# A nanobody against an AbiTii domain-containing protein

The surface in question belongs to a bacterial AbiTii domain-containing protein. It is mostly helical, mixes charged and hydrophobic side chains, and takes in a few loops. The binder is a nanobody, with three variable loops called CDR1, CDR2 and CDR3.

Target sequence: MNNNRQNERLLVASEARASRLSPEALRFLATSEYLGKQLLPEPDLEWSPVIIGLCKAAEVEIVNRLIRPLAQQTVSLDLKDDREDKDIGRVTTFCANPDSKPPELGAVAHFLRTVTHSKNRRSTSKLMLTFLDLASNWTGSQWILDPQGLQQVAAKLSTEFRNKAAHIDEMSKEDYRRCKELVIGSEGILWKLDISVEGLK

Starting nanobody: QVQLQESGGGLVQAGGSLRLSCAASGTTSNIIEMGWYRQAPGKEREFVATITSDGTTDYADSVKGRFTISRDNAKNTVYLQMNSLKPEDTAVYYCAVDGGILSGPDYWGQGTQVTVSS

Predicted starting complex, target first:
């Protein structure tokens, strides 16, 4: 199968999938597109504002597709906070009160890693056991729970892009292209999330 | 939709040169940036060079001073002149159009193999 046929299929799929994004994620993407177009003729300018918007779109969709359904399944549970693990605590707090500030990308990445790699933490957590039960019914459960799937992309976005964009170091157009590929490329996180969680809508 | 066709790849000794071409066809009126990416076996695809329709260029640090990108806007064709080639330049080279974030998808060529022998 040649790339011209693949390109045609990606165009159609991308348009359909863009219509399935939340209004907030679309606003972050549209803002990033506007800024990126202003930066194209200015090769010496700094790209972190575009990258931050891409990362925020991913954060919104992860929370909406993974964490909000988890909160719905745990509303009747007496969840215990893990105060010594701030990232797990942020997810727990949000699930107990979904009107509160949602967890950031790094906290969700840490939560996913803990769920899949820490038997001790998992076995004593109503929240983590509920997440495993929930995710096992999703069509894309393998990608969501695989260390080389969602966990890797979320960790990469958090550490290589979002956190670096907040540092004094400048981010390049190449960093933008890498981030864009991870977020909205043909195998990007926004599209993989959409097809992976279809069973719970 | 846009179709991209690369040519000019091949086998060359270290220190040698190659010139890649990529012609864009189809609905090309909105192409503002074209470029080259490469992928070595077992590695992620990486940026090599881009050029905008007004001639602004950008290069990966690893190829600066050795590679030159140019563009013929009338033909919607970009060229990559690769000089002083090294074995680590061995990869499949892809021509690409950057479709932005929401304005359209990226378009990719089928790739052309460049092999640099030591």
């Amino acid at each position: 199968m040649n790339n011209n046929r693949q390109n045609e299929r990606l165009l159609v799929a991308s348009e359909a999938r863009a219509s399935r994004l939340s209004p907030e994620a679309l606003r972050f993407l549209a803002t990033s597109e506007y800024l990126g177009k202003q930066l194209l003729p200015e090769p010496d300018l700094e790209w972190s504002p575009v990258i931050i918007g891409l990362c925020k779109a991913a954060e919104v969709e992860i929370v909406n597709r993974l964490i909000r359904p988890l909160a719905q399944q745990t509303v009747s549970l007496d969840l215990k906070d893990d105060r010594e693990d701030k990232d797990i605590g942020r997810v727990t707090t949000f699930c107990a009160n979904p009107d509160s500030k949602p967890p950031e990308l790094g906290a969700v990445a840490h939560f996913l890693r803990t769920v899949t790699h820490s038997k001790n933490r998992r076995s004593t957590s109503k929240l983590m056991l509920t997440f495993l039960d929930l995710a096992s019914n999703w069509t894309g459960s393998q990608w969501i729970l695989d260390p080389q799937g969602l966990q890797q992309v979320a960790a990469k976005l958090s550490t290589e892009f979002r956190n670096k964009a907040a540092h004094i170091d400048e981010m390049s157009k190449e960093d933008y292209r890498r981030c864009k590929e991870l977020v909205i490329g043909s195998e990007g996180i926004l599209w993989k999330l959409d097809i992976s969680v279809e069973g719970l809508k | 939709q846009v179709q991209l066709q690369e040519s000019g790849g091949g086998l060359v000794q270290a220190g040698g040169s190659l010139r890649l071409s990529c012609a864009a066809s189809g609905t090309t009126s909105n192409i503002i940036e074209m470029g080259w990416y490469r992928q070595a076996p077992g590695k992620e695809r990486e940026f090599v060079a881009t050029i905008t329709s007004d001639g602004t260029t950008d290069y990966a640090d690893s190829v600066k001073g050795r590679f030159t990108i140019s563009r013929d806007n009338a033909k919607n064709t970009v060229y990559l002149q690769m000089n002083s080639l090294k074995p680590e330049d061995t990869a499949v080279y892809y021509c690409a159009v950057d479709g932005g974030i929401l304005s359209g998808p990226d378009y990719w060529g089928q790739g052309t193999q460049v092999t640099v022998s030591s």

Residues are numbered sequentially along each chain, not by an antibody scheme. All structures here are predicted, and every binding outcome is computed from them rather than measured.

Each mutant is built on the best design so far, called the template, and compared with it. Substitutions are always in the nanobody. The first template is the starting design, which has no reliable predicted placement on the target.

## The CDR2 and CDR3 loops

Problem: What does L102→A + S103→P + D106→S + Y107→L, all in CDR3, do to predicted binding?

Solution: The mutant is expected to be a weaker binder. It trims side chains, removes a charge and adds a rigid proline, but neither design docks reliably, so no lost contact can be named.

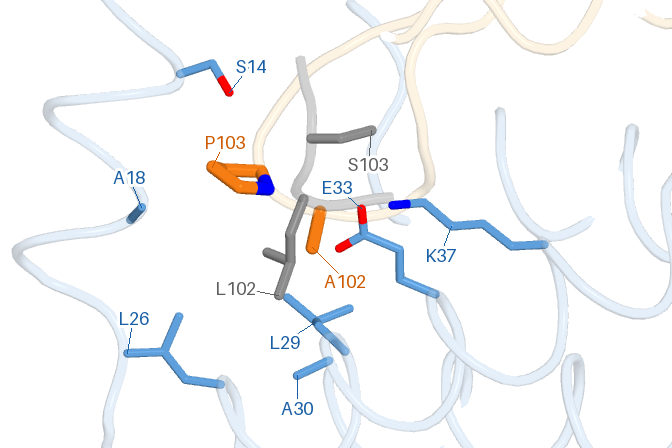
L102→A and S103→P near target L29, A30 and E33, with old side chains in gray, new ones in orange and target residues in blue. Dashes in these pictures mark polar contacts in a single prediction; some don't hold up in repeat predictions, and the text doesn't count them.

Problem: How does T50→V in CDR2 fare?

Solution: A weaker binder is expected. Valine keeps threonine's branched shape but replaces its hydroxyl with a methyl. That polar group may matter, although the placement is too uncertain to show a partner for it.

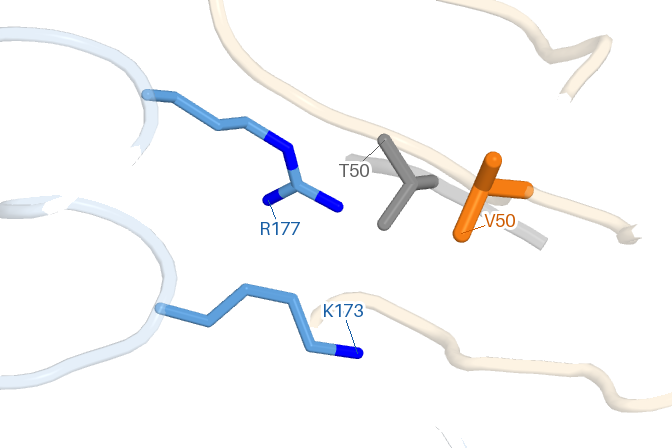
T50→V with target K173 and R177.

Problem: What follows from I101→M in CDR3?

Solution: This mutant is expected to bind more weakly. Methionine is also hydrophobic, but longer and more flexible. Shape may count here, though there are no dependable contacts to compare.

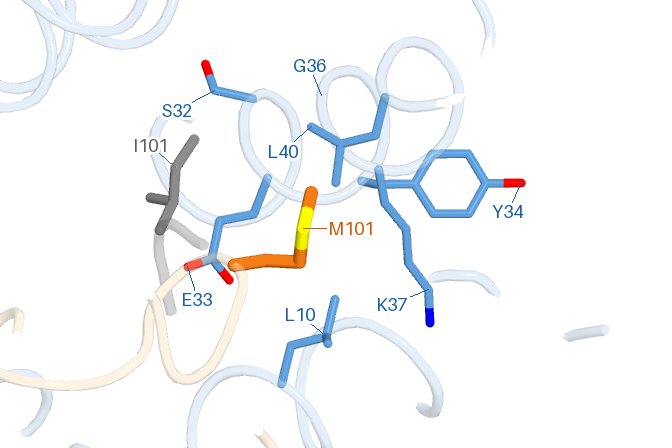
I101→M with target S32, E33, K37 and L40.

Problem: How does the CDR3 pair G100→A + D106→Y compare with the template?

Solution: It is expected to be a weaker binder. Alanine restricts the backbone and tyrosine replaces an acid with a ring, but their effects cannot be separated.

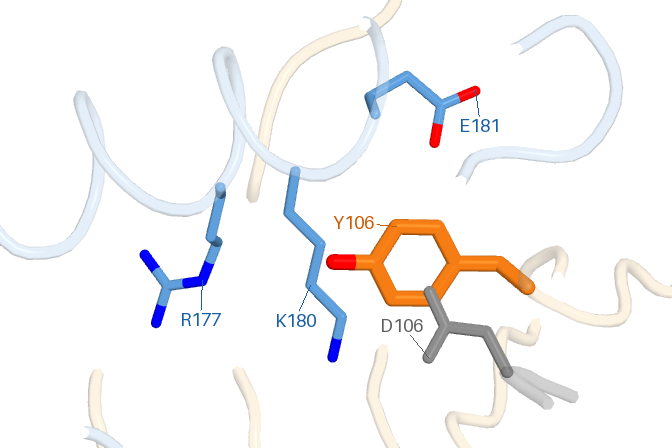
D106→Y with target R177, K180 and E181.

Problem: What is the effect of L102→T in CDR3?

Solution: The prediction is weaker binding. Threonine offers less hydrophobic surface than leucine, a plausible cost that the unsettled docking cannot confirm.

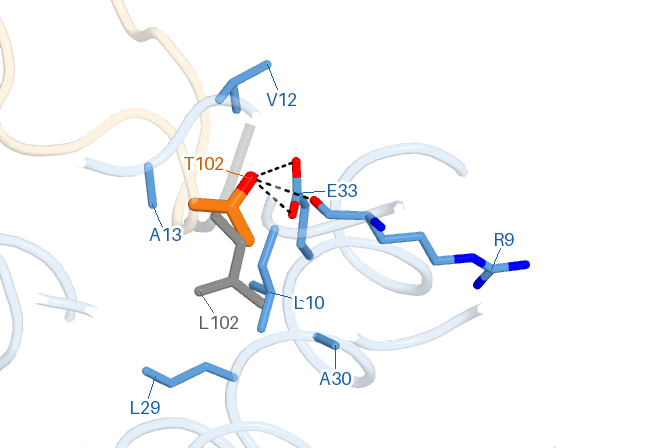
L102→T with target L29, A30 and E33.

Problem: What happens with G100→R in CDR3?

Solution: Again the mutant is expected to be a weaker binder. The loop may need glycine's small size or flexibility, but no trustworthy contacts test that idea.

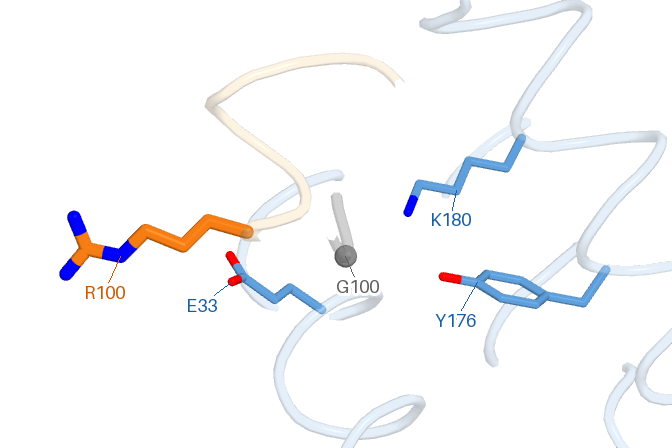
G100→R with target E33, Y176 and K180.

Problem: How does T50→L + D58→E in CDR2 perform?

Solution: Binding is predicted to weaken. Position 50 becomes larger and nonpolar, while the acid at 58 lengthens. With the complex still ill defined, neither can be singled out.

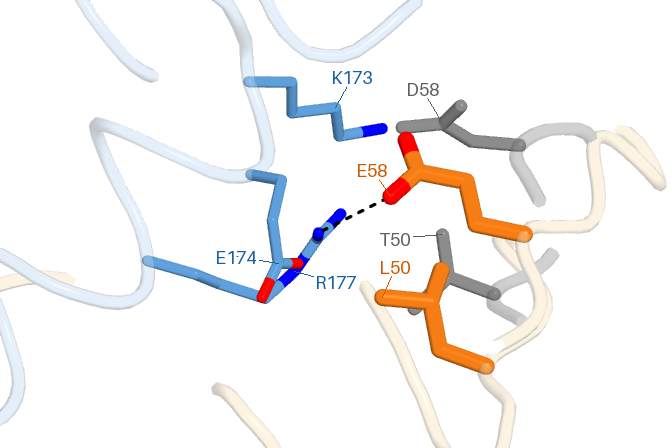
T50→L and D58→E with target K173, E174 and R177.

Problem: What does P105→A in CDR3 do?

Solution: It gives what is expected to be a weaker binder. Proline's ring constrains the backbone, so alanine may loosen the loop, an inference from chemistry alone.

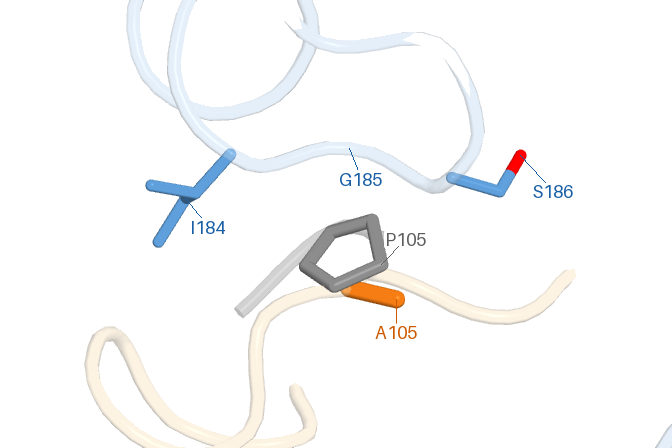
P105→A with target I184, G185 and S186, the old binder laid onto the new pose.

Problem: What comes of T50→I + T52→G in CDR2, together with L102→M + S103→N in CDR3?

Solution: Weaker binding is expected. Both loops change at once and the nanobody still finds no definite position, leaving the cause open.

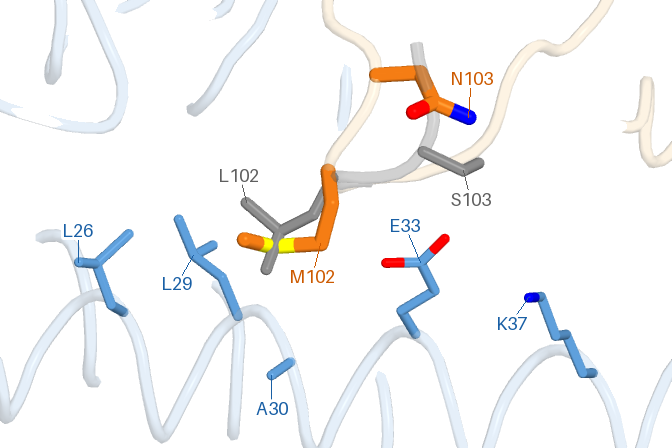
L102→M and S103→N with target L26, L29, A30 and E33.

Problem: How does D54→K + D58→E + G100→D + L102→F, spanning CDR2 and CDR3, fare?

Solution: This is expected to be a weaker binder. It rearranges charges and adds an aromatic ring, with no reliable contacts to explain the result. None of the substitutions so far is carried forward.

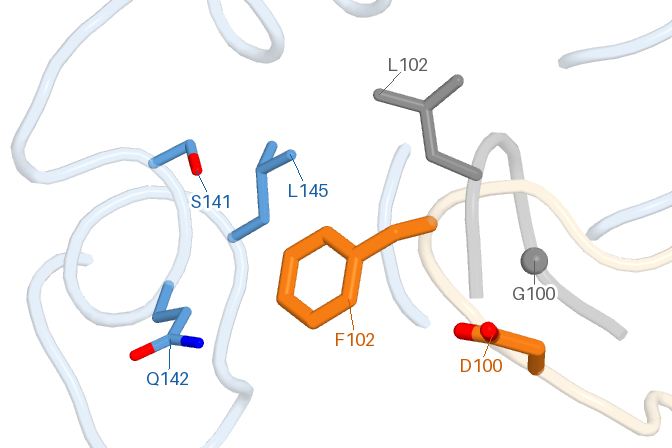
G100→D and L102→F with target S141, Q142 and L145, the old binder laid onto the new pose.

Problem: What is the effect of S53→R in CDR2?

Solution: The mutant is expected to be a stronger binder and becomes the template. The nanobody now has a placement from which contacts can be read. Yet its R53 makes no consistent contact with the target, so the benefit may be indirect, perhaps through loop shape or overall charge.

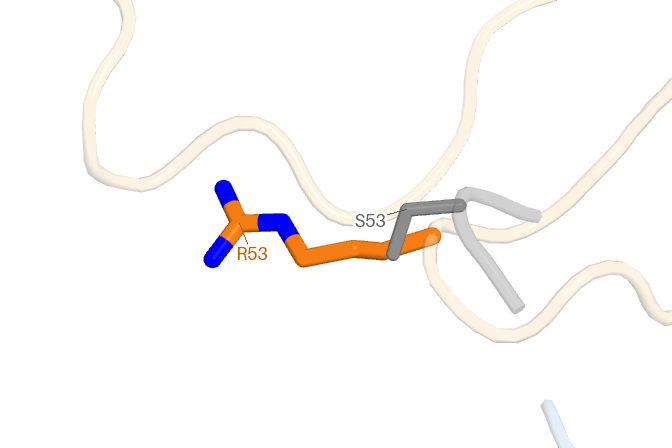
S53→R, with no target residue close enough to be drawn.

## CDR1 and CDR3 against the helices

Problem: What does I32→L in CDR1 do when joined by G99→R + S103→A + Y107→N in CDR3?

Solution: A stronger binder is expected, and all four substitutions are carried forward. Binder L32 rests against target K37 and L40, as isoleucine did. Position 99 loses its faint contact with target E33 and K180, and position 107 leaves target N7. Binder A103 gives up serine's hydrogen bonds to target E33 and only grazes that residue and S14.

The nanobody also shifts. Its I101 trades packing on target I184 for K180, its L102 settles against target E33, and its P105 meets target R17. Hydrogen bonds from binder Y37 to target R177 and from the binder's G100 backbone to target K180 disappear. Better seating of CDR3 may outweigh these losses, but no one substitution can take the credit.

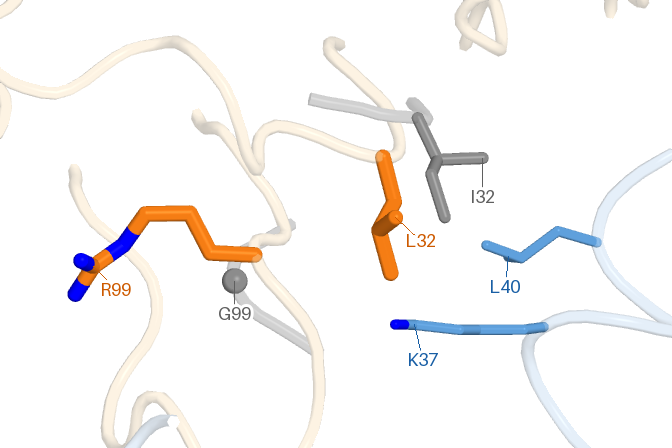
I32→L and G99→R, with target K37 and L40.

Problem: How does I101→V in CDR3 compare?

Solution: It is expected to be a much weaker binder, so I101 stays. Valine keeps the packing on target L29, S32, E33 and L54 and the backbone hydrogen bond to E33. It picks up target I184 but loses Y176 and K180, while binder P105 leaves target R17.

New hydrogen bonds, from binder Y37 to target R177 and from binder D98 to target Y176, apparently do not compensate. Valine is one carbon shorter and probably fills this space between helices less well. Since methionine also fell short earlier, isoleucine's particular shape seems to matter.

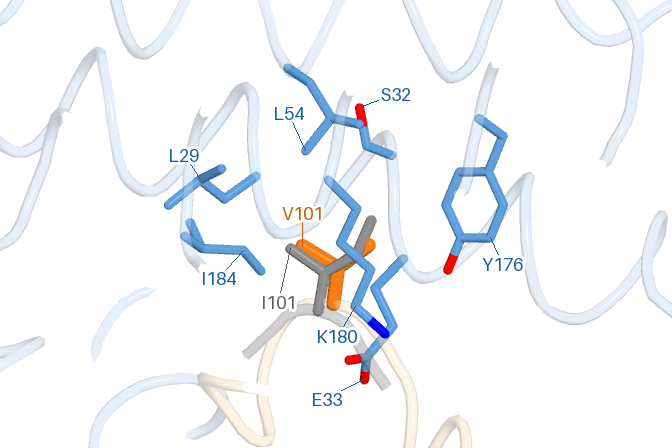
I101→V with target L29, S32, E33, L54, Y176, K180 and I184.

## The interface around position 101

Problem: What follows from T56→S in CDR2?

Solution: The mutant is expected to be a stronger binder and takes over as template. Threonine lies against target P41 and P43, whereas serine, lacking a methyl, touches only P41. A smaller residue may sit more easily beside this loop, but the contacts alone do not explain the gain.

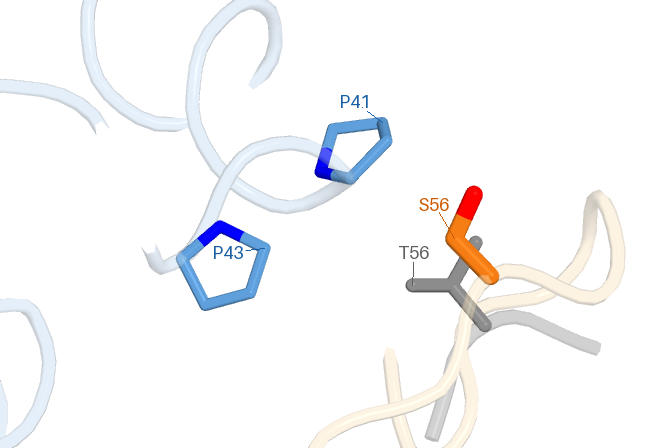
T56→S with target P41 and P43.

Problem: What happens with T28→V in CDR1 and D98→P + A103→S + P105→W in CDR3?

Solution: Expect a much weaker binder, which is not kept. In the template, binder D98 forms a salt bridge with target K180, and binder P105 lies on the target's G185 and S186. Binder A103 brushes the target, and T28 makes no lasting contact. The mutant no longer docks reliably. Losing the acid and putting a bulky tryptophan against the loop are plausible causes, though neither is isolated.

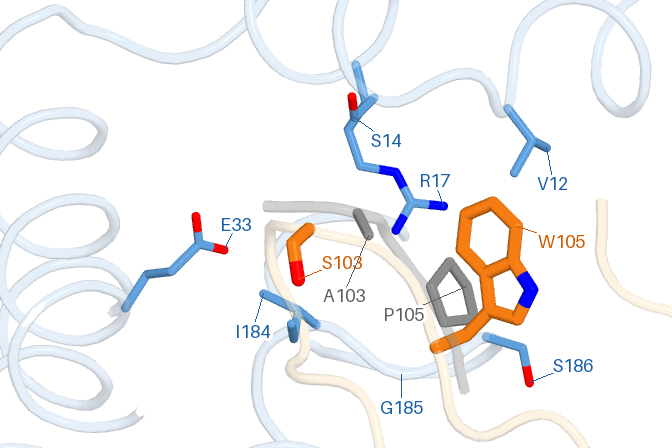
P105→W and A103→S with target S14, R17, E33, G185 and S186, the mutant laid onto the template's pose.

Problem: How does T50→V in CDR2 fare alongside D98→E + G104→P + P105→A in CDR3?

Solution: This mutant is expected to be a far weaker binder, and the template stands. Its placement becomes uncertain. Valine cannot make the side-chain hydrogen bond that binder T50 offers target R177, and glutamate changes the reach of the acid facing target K180. Moving the proline from 105 to 104 may also distort the turn beside target I184, G185 and S186. Any of these could contribute.

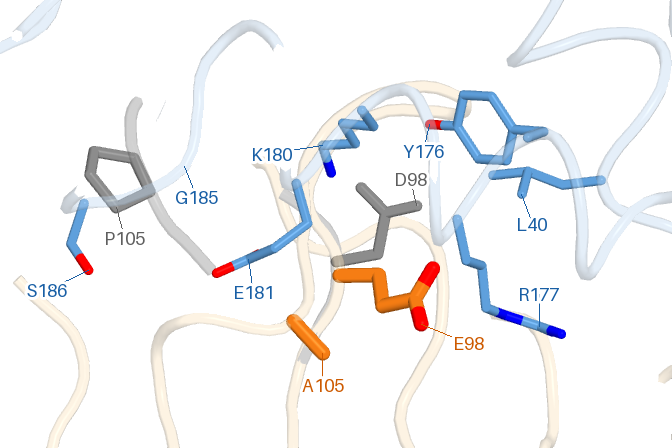
P105→A and D98→E with target K180, E181, G185 and S186, the mutant laid onto the template's pose.

Problem: What does L32→D in CDR1 do?

Solution: The result is expected to be a weaker binder, so leucine remains. Aspartate still touches target L40 and replaces packing on target K37 with a salt bridge. Leucine probably suits both L40 and the nonpolar stem of the lysine better, and an ion pair may not repay the cost of stripping water from its charges.

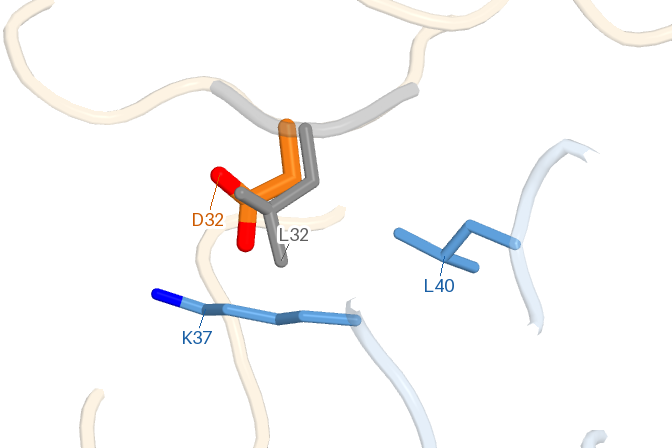
L32→D with target K37 and L40.

Problem: What is the effect of T50→G + T57→V in CDR2?

Solution: The mutant is expected to be a stronger binder, and both substitutions are kept. Position 50 loses its hydrogen bond to target R177, while position 57 skims target P43 as before. No added contact accounts for the gain. Glycine might leave R177 more room, which would fit the poorer results of mutants with valine, leucine or isoleucine at 50, but V57 could equally be responsible.

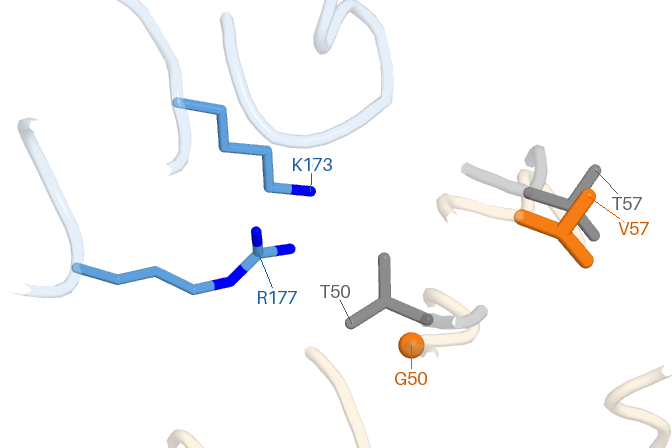
T50→G and T57→V with target K173 and R177.

## The whole interface

The best design carries I32→L + T50→G + S53→R + T56→S + T57→V + G99→R + S103→A + Y107→N. It is expected to be a much stronger binder than the start, and its interface is predicted with confidence.

Final nanobody: QVQLQESGGGLVQAGGSLRLSCAASGTTSNILEMGWYRQAPGKEREFVAGITRDGSVDYADSVKGRFTISRDNAKNTVYLQMNSLKPEDTAVYYCAVDRGILAGPDNWGQGTQVTVSS

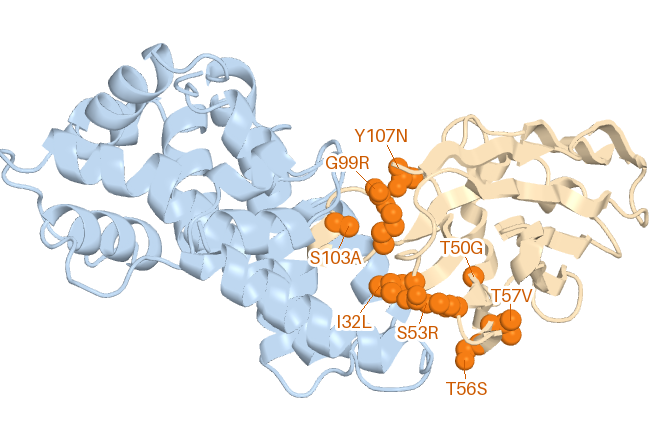
The final complex, with the target in pale blue, the binder in pale orange and side chains that differ from the start as orange spheres.

## What this target wants from a binder

The predictions favor a hydrophobic CDR3 anchor. Binder I101 fits among target L29, S32, E33, L54, Y176, K180 and I184, and binder L102 covers target L29, A30 and E33. Both hydrogen-bond to target E33 through their backbones. Nearby, the backbone of binder A103 bonds to target S14, and binder P105 lies against target S14, G185 and S186.

The favored design also complements the target's charged helix. Binder E33 pairs with target K173 and R177, binder D58 with R177, and binder D98 and D106 with K180, although D106 also sits near the like-charged target E181. From the framework, binder R45 pairs with target E181 and binder F47 rests on target R177. These roles come from the model and are not tested singly.

Around target L40 and P41, the predictions favor uncharged residues: leucine at binder position 32, threonine at 52 and serine at 56. They also favor R53, and G50 together with V57, for reasons the contacts leave unclear.

They disfavor valine or methionine at binder position 101, aspartate at 32, and combinations that disturb D98 and P105. Less certainly, they argue against replacing G100 or L102, or placing a hydrophobic side chain at 50.